Interviewer: The target is a DUF2513 domain-containing protein from Burkholderiaceae.

Target sequence: MRIDHDYIKRMIDVILSHPSPTFTIEDFDSAGLPYQTPEFEFHMKLFDDQGLIEQDDGDPGFGLTKGIDGYASWSVLPLRLTSRGHDFGEAVSDKSVWEKVRKELPGAAMSSLVTVSVGLFQAYAKNKLGLN

Starting minibinder: GKKEILRKILKDNFGIKDEVFEKLKGKKKEEFKRIAPKELHDELVKKGGEKVLKNWPKMVEIYKELEKEIPEDTIEGKIAKVLSNMRITKPANQ

Co-folded model of the target and the binder:
């Protein structure tokens, strides 16, 4: 399965539009991103791998348990963006940043998407404020 | 009372053995959080299979009501909390 930039954008939109400081996997279901799908599992794992999300109490993982039987269970846990996750989320939410990243890095690893998106967002902010 | 009702439901409807309760009973908070989701998942799926999947949303509603009335410091209350938050997913490819 390949990284889907539009799926990432939709996930970020759900998280950032949520009125509470925490969110759960059920918030994605309510927004039309069913969490009992391979796409959700894949992209949530990428967010976790890059340190973008964590449990509200600081414990590792995001509630996915896989059994040897091929079934999985999700624990509905309060999750939050880390500071790195918020930096990425703000960059993804900037149309100029995200459209450029989607066009220029279509096959990039998740780590590159995060690093370049945040860096580009910061560069645009510096230019806009005259800090160049 | 309510904890015995929950235990009976888990045993009779989902095949959760008393051994699972005993295994989890003595665990400290951190170890319980790490172990309980997988132990409960494996027992529910091994014993219930398709029936567990079909009925699970209704069972979650029942567990949420029961957890309100069962003390959180009991093994039954701790298990009810984990189960109320558990959502079981069938394998994607079969």
């Amino acid at each position: 399965m390949r990284i889907d930039h539009d799926y990432i954008k939709r996930m970020i939109d759900v998280i950032l539009s949520h009125p509470s400081p925490t969110f759960t996997i059920e918030d994605f279901d309510s927004a039309g991103l069913p969490y009992q799908t391979p796409e959700f599992e894949f992209h949530m794992k990428l967010f976790d791998d890059q340190g973008l999300i964590e449990q509200d109490d600081g414990d590792p993982g995001f509630g996915l348990t896989k059994g040897i039987d091929g079934y999985a269970s999700w624990s509905v846990l309060p999750l939050r963006l880390t500071s790195r996750g918020h930096d990425f989320g703000e960059a993804v939410s900037d149309k100029s940043v995200w459209e450029k990243v989607r066009k220029e890095l279509p096959g990039a690893a998740m780590s590159s998407l995060v690093t370049v998106s945040v860096g580009l967002f910061q560069a645009y902010a510096k230019n806009k404020l005259g800090l160049n | 009372g309510k904890k015995e009702i929950l235990r009976k439901i888990l045993k009779d409807n989902f095949g959760i053995k008393d051994e699972v309760f005993e295994k989890l009973k003595g665990k400290k908070k951190e170890e319980f959080k790490r172990i309980a989701p997988k132990e409960l998942h494996d027992e529910l799926v091994k014993k219930g299979g398709e029936k567990v999947l079909k009925n699970w949303p209704k069972m979650v509603e029942i567990y949420k009501e029961l957890e309100k009335e069962i003390p959180e410091d009991t093994i039954e209350g701790k298990i009810a909390k984990v189960l109320s938050n558990m959502r079981i997913t069938k394998p994607a490819n079969q």

All structures and outcomes here are computed predictions, untested by experiment.

What happens with methionine in place of the binder's Arg87?

Designer: Arg87, on the binder's strand, forms a salt bridge with the target's Glu26, rests against Tyr35 and Val76, and shares a backbone hydrogen bond with Trp74. The mutant ranks lower, so the parent sequence stays. It has no reliable pose, but a likely cost is the charge: methionine is long enough to pack here yet cannot pair with glutamate.

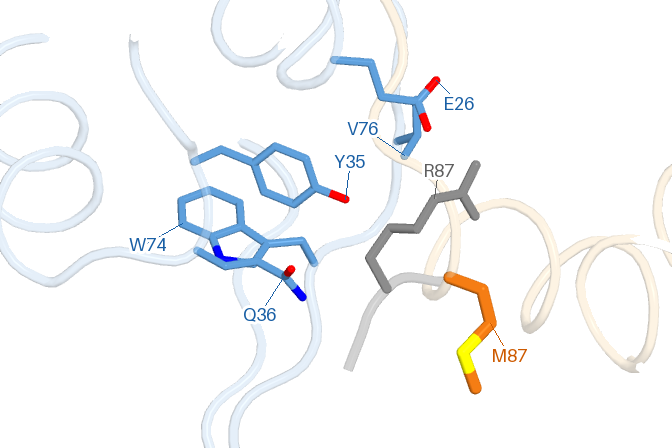
Methionine (orange) in place of the binder's Arg87 (gray), laid onto the parent's pose, with target residues Glu26, Tyr35, Gln36, Trp74 and Val76 in blue. These views use one predicted model apiece and draw its polar contacts as dashes; the text counts only contacts that most of the models share.

Interviewer: And methionine in place of the neighboring Ile88?

Designer: Ile88 hydrogen-bonds through its backbone to the target's Gln36. Predicted affinity is about the same, and isoleucine stays. The mutant's placement is uncertain, though a backbone contact could plausibly tolerate either side chain.

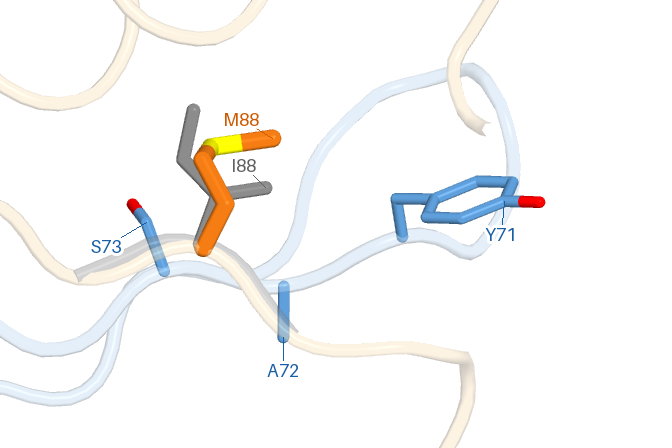
Methionine in place of Ile88, with the target's Tyr71, Ala72 and Ser73.

Interviewer: In the binder's third helix, what about glutamate in place of Lys38?

Designer: Lys38 lies against the target's Thr65. The replacement is predicted to impair binding and is dropped. There is no dependable structure to explain why, but the target's site includes several aspartates, which may disfavor added negative charge.

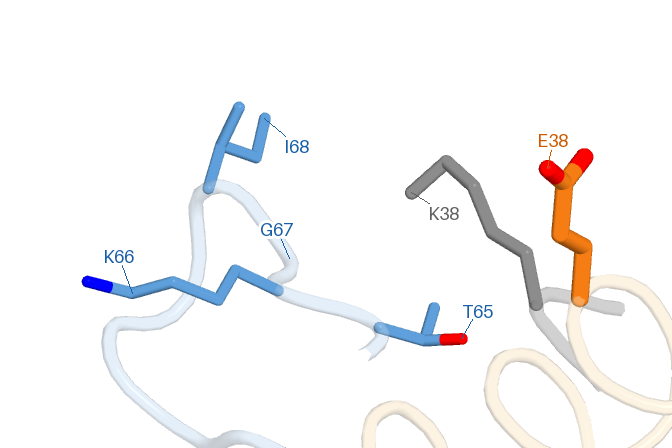
Glutamate in place of Lys38, with the target's Thr65, Lys66, Gly67 and Ile68.

Interviewer: Suppose the binder has lysine in place of Val45, tyrosine in place of Leu53 and histidine in place of Asn85.

Designer: All three are helical positions. Val45 touches the target's Asp69 and Tyr71, Leu53 also meets Tyr71, and Asn85 bonds backbone to backbone with the target's Val76. This mutant ranks lower and is set aside. Its contacts are unresolved, and the loss cannot be assigned to any single replacement.

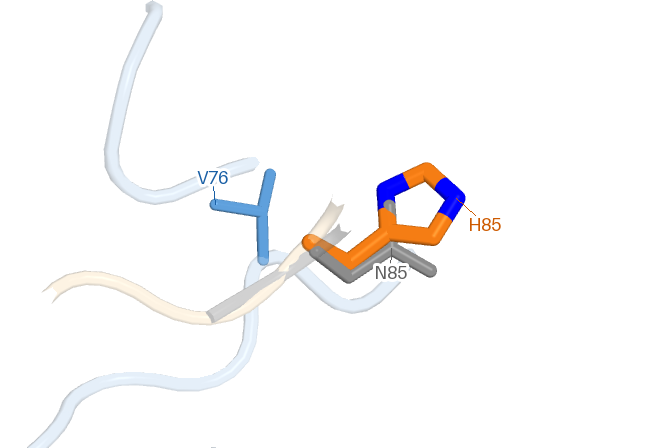
Histidine in place of Asn85, with the target's Val76.

Interviewer: How does the binder fare with glutamate in place of Lys33?

Designer: Lys33, in the third helix, forms salt bridges with the target's Asp57 and Asp59. Predicted affinity decreases, so lysine remains. No trustworthy pose emerges, but reversing the charge probably turns attraction to that acidic loop into repulsion.

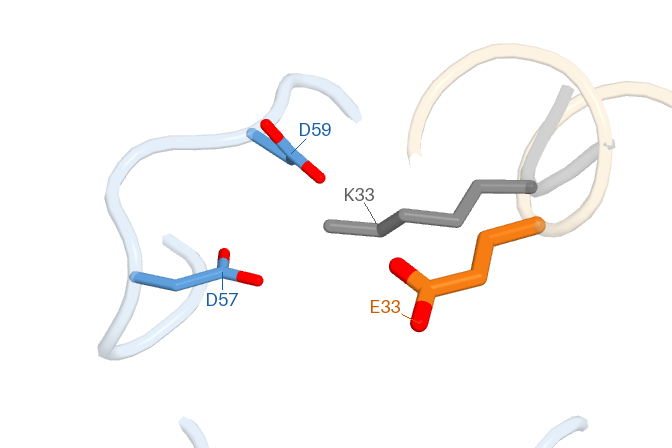
Glutamate in place of Lys33, with the target's Asp57 and Asp59.

Interviewer: And serine in place of Pro37, in the same helix?

Designer: Pro37 only grazes the target's Thr65 and Ser75. The ranking is essentially unchanged, and the parent sequence is retained. Where the serine sits is unclear, but the result fits a position that contributes little to the interface.

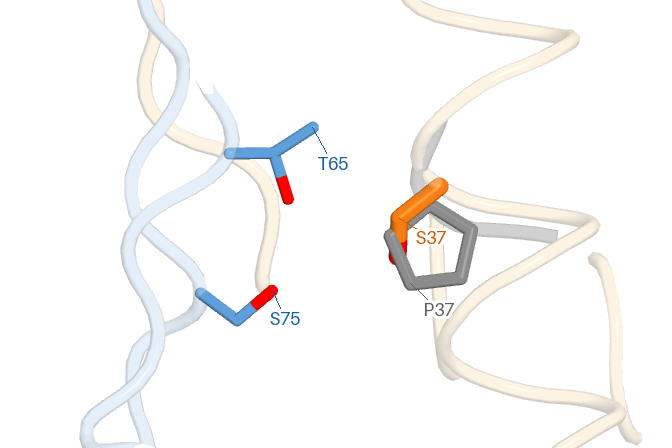
Serine in place of Pro37, with the target's Thr65 and Ser75.

Interviewer: What about proline in place of Gly49, valine in place of Thr89 and leucine in place of Pro91?

Designer: Gly49, in the binder's fourth helix, has no lasting target contact. Thr89, on the strand, touches the target's Gln36 and Ala72, hydrogen-bonding to the former and pairing backbones with the latter. Pro91, in the following loop, rests on the target's Gly70 and Tyr71. The combination is predicted to improve binding and becomes the parent sequence.

Pro49 now meets Tyr71. Val89 gives up the hydrogen bond to Gln36 but keeps the other contacts and adds the target's Tyr35 and Trp74. Leu91 gains a backbone hydrogen bond with Gly70 and contact with Ala72, while the binder's Ile88 loses its bond to Gln36. Valine plausibly suits the aromatic surroundings, and leucine has the backbone NH that proline lacks, which may extend the strand pairing. The individual contributions cannot be separated.

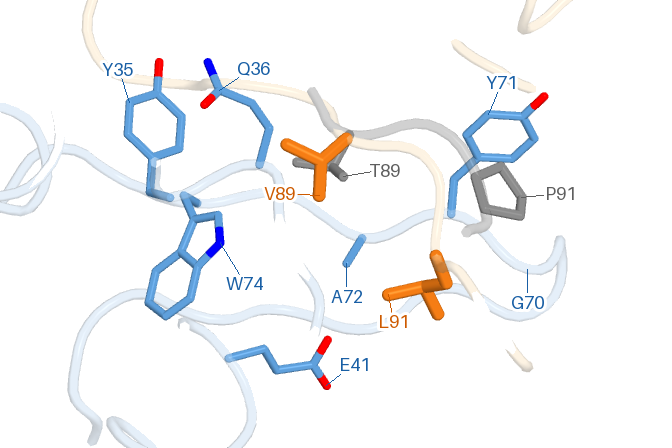
Valine in place of Thr89 and leucine in place of Pro91, with the target's Tyr35, Gln36, Glu41, Gly70, Tyr71, Ala72 and Trp74.

Interviewer: On that parent, what does lysine in place of Val45 do alone?

Designer: Val45 sits against the target's Asp69. The mutant ranks lower, so valine stays. Lys45 does form a salt bridge with Asp69, and the binder's Arg87 gains a hydrogen bond to the target's Tyr35, so the contacts don't explain the loss. Perhaps the ion pair fails to repay the cost of desolvating and ordering a flexible lysine.

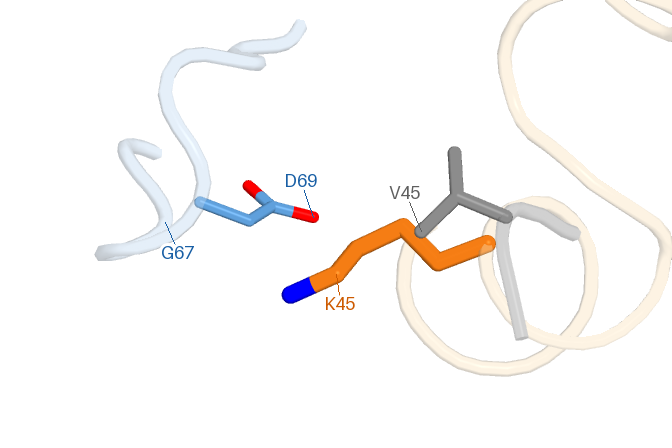
Lysine in place of Val45, with the target's Gly67 and Asp69.

Interviewer: And proline in place of Ala92?

Designer: Ala92, in the loop after the binder's strand, touches the target's Pro38. Predicted affinity increases, and the replacement is carried forward. Pro92 touches the same residue, while the binder's Val45 picks up the target's Ile68 and Tyr71. Proline restricts the backbone, so it may hold the loop in a shape suited to binding.

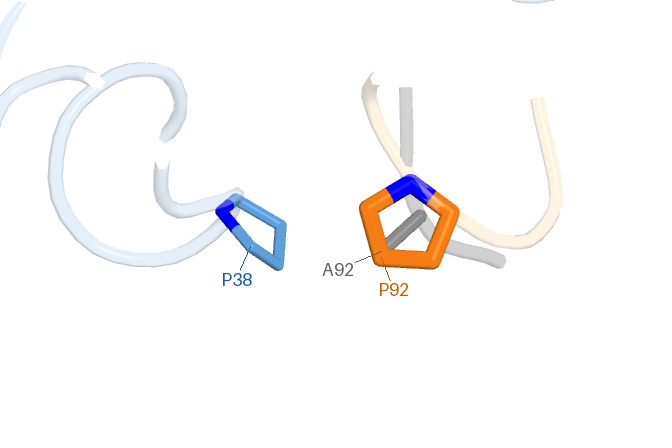
Proline in place of Ala92, with the target's Pro38.

Interviewer: What comes of asparagine in place of Gly48 together with alanine in place of Ser84?

Designer: Gly48 is in a binder loop and Ser84 in the fifth helix, and neither consistently touches the target. The pair ranks higher and joins the parent sequence. The new residues make no steady contact either. Elsewhere, the binder's His41 loses the target's Gly67, Val45 loses its recent gains, and the binder's Glu30 approaches the like-charged Asp59 of the target. None of that explains the improvement. Alanine may stabilize the helix, but neither replacement is examined alone.

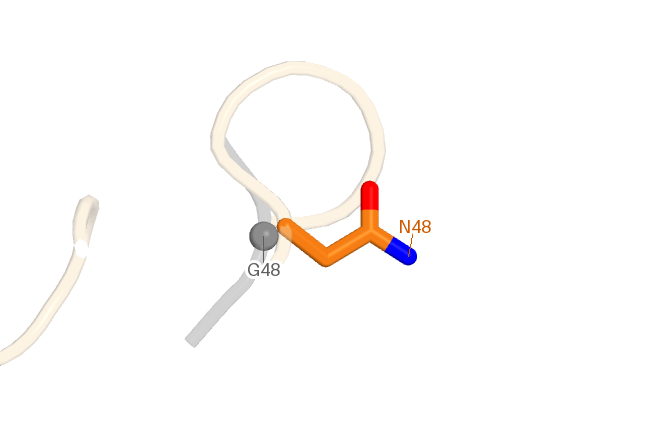
Asparagine in place of Gly48, with no target residue close enough to be drawn.

Interviewer: Back on the strand, how about phenylalanine in place of Ile88?

Designer: In this parent, Ile88 just brushes the target's Ala72 and Ser73. Phenylalanine is predicted to improve binding and is kept. It settles against Ser73, where the binder's His41 and Met86 stop packing. His41 also trades the target's Tyr71 for Thr65, and the binder's Glu50 and Leu53 gain contact with Tyr71. A broad, rigid ring may fill this space better than isoleucine or the flexible methionine, which made no difference in an earlier background.

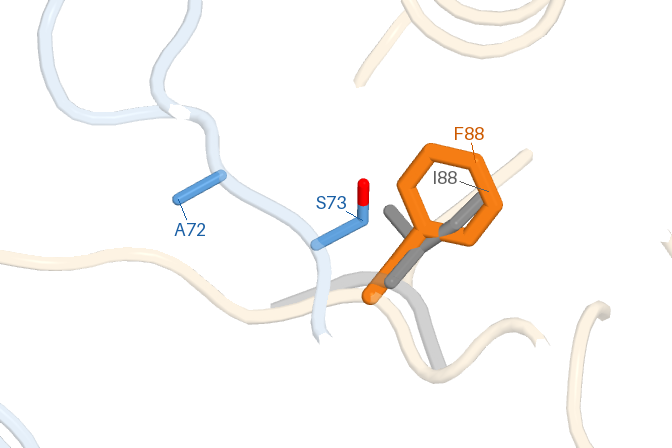
Phenylalanine in place of Ile88, with the target's Ala72 and Ser73.

Interviewer: And threonine in place of Asn93?

Designer: Asn93, near the binder's C-terminus, leans on the target's Asp69. Predicted affinity holds roughly level, and asparagine stays. Thr93 makes the same contact, although the binder's Leu53 loses the target's Tyr71. Either small polar side chain seems adequate here.

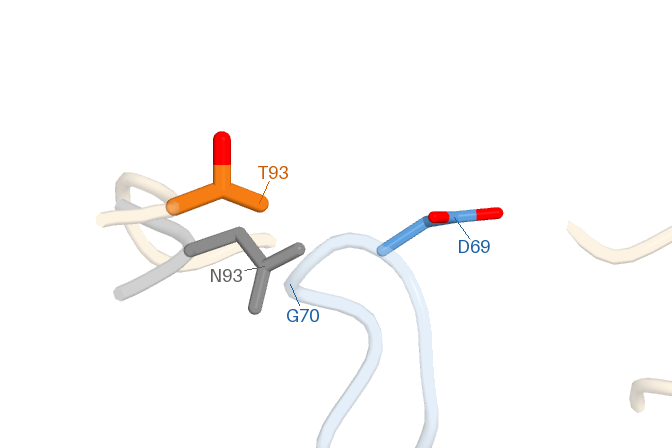
Threonine in place of Asn93, with the target's Asp69 and Gly70.

Interviewer: What about lysine in place of Leu91, in the same loop?

Designer: Leu91 now lies against the target's Glu41 and shares a backbone hydrogen bond with Gly70. This mutant ranks lower, leaving the parent sequence as it is. Lys91 touches Gly70, but loses the hydrogen bond and forms no salt bridge with Glu41. The binder's His41 and Asp42 gain contacts, while its Lys38, Glu50 and Val89 lose those with the target's Lys66, Tyr71 and Tyr35, respectively. Leucine's branched, nonpolar side chain probably seats the loop better, even beside an acidic residue.

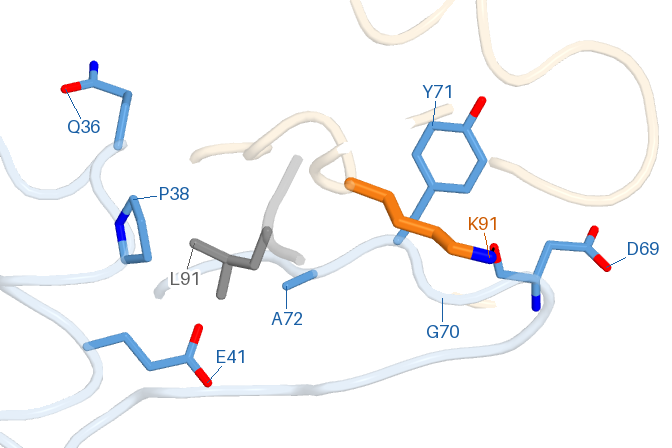
Lysine in place of Leu91, with target residues including Pro38, Glu41, Gly70 and Tyr71.

Interviewer: How does lysine in place of Arg87 compare?

Designer: Arg87 still has its salt bridge to the target's Glu26, its packing against Tyr35 and Val76, and its backbone bond with Trp74. Predicted affinity decreases sharply, and arginine is retained. Lys87 keeps all those contacts, so they don't account for the size of the drop. Elsewhere, the binder's Lys38 loses its hydrogen bond to the target's Lys66, Asn85 stops packing against Val76, and Leu91 gains the target's Thr37. Since methionine also ranks lower, the site may need arginine's flat, hydrogen-bonding guanidinium group, beyond length or charge alone.

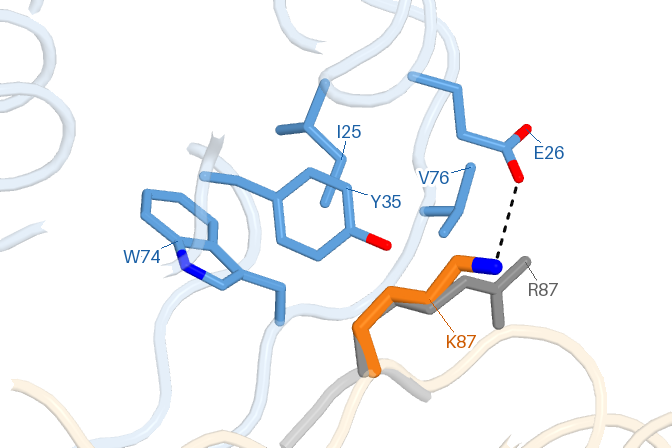
Lysine in place of Arg87, with the target's Ile25, Glu26, Tyr35, Trp74 and Val76.

Interviewer: Suppose we combine glutamine in place of Arg87, isoleucine in place of Phe88 and phenylalanine in place of Pro92.

Designer: Arg87 makes the contacts just described, while Phe88 and Pro92 touch the target's Ser73 and Pro38. The mutant ranks far lower and is discarded. It cannot be placed reliably on the target. It removes the charge facing Glu26 and two residues that were favorable earlier, so any of the three could contribute.

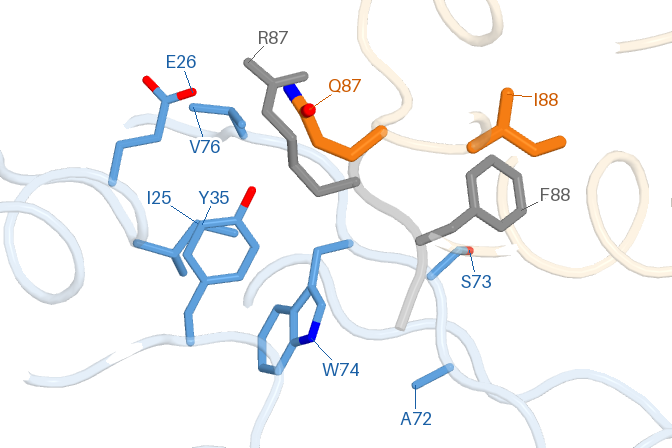
Glutamine in place of Arg87 and isoleucine in place of Phe88, with target residues including Glu26, Tyr35, Ser73, Trp74 and Val76.

Interviewer: And tyrosine in place of Asn85, with threonine in place of Asn93?

Designer: Asn85 rests against the target's Val76 and bonds to its backbone, and Asn93 touches the target's Asp69. The pair is predicted to impair binding severely, and neither is adopted. No convincing pose is available. Because threonine alone changes little on this parent, tyrosine is the likelier cause, perhaps because its bulk disturbs the start of the strand pairing.

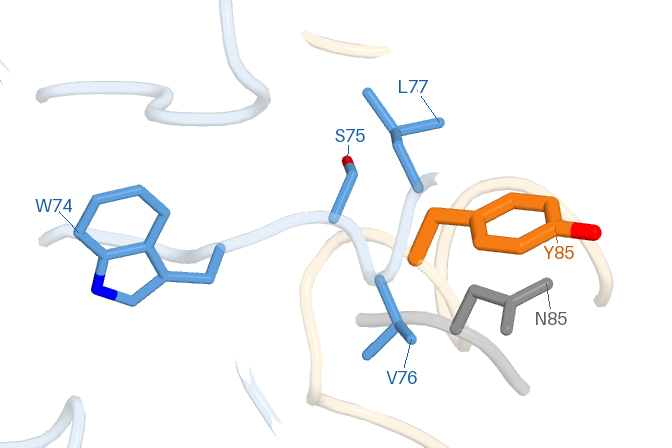
Tyrosine in place of Asn85, laid onto the parent's pose, with the target's Trp74, Ser75, Val76 and Leu77.

Interviewer: Which design ranks highest overall?

Designer: The one carrying Asn48, Pro49, Ala84, Phe88, Val89, Leu91 and Pro92. It ranks far higher than the starting design, and its interface is predicted with confidence.

Final sequence: GKKEILRKILKDNFGIKDEVFEKLKGKKKEEFKRIAPKELHDELVKKNPEKVLKNWPKMVEIYKELEKEIPEDTIEGKIAKVLANMRFVKLPNQ

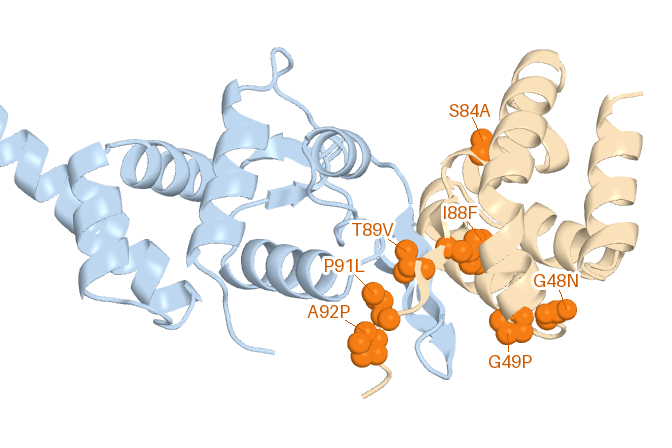
The final complex, with the target in pale blue, the binder in pale orange and side chains that differ from the start as orange spheres.

Interviewer: What does this target want from a binder?

Designer: The predictions favor backbone pairing from binder positions 85, 87, 89 and 91 to the target's Val76, Trp74, Ala72 and Gly70. Along that stretch, they favor arginine specifically at 87, facing the target's Glu26, an aromatic ring at 88, leucine at 91 and proline at 92. Valine at 89 and proline at 49 meet the target's aromatic residues, though their support comes only from a combined mutant. From the binder's helices, the predictions favor Lys33 opposite the target's Asp57 and Asp59, Lys38 beside its Thr65, and a small nonpolar residue at 45.

They disfavor glutamate at binder positions 33 and 38, replacing Arg87 even with lysine, and probably bulky rings at 85. They also disfavor lysine at 45 and 91, where an acidic neighbor on the target is not enough to justify a positive charge.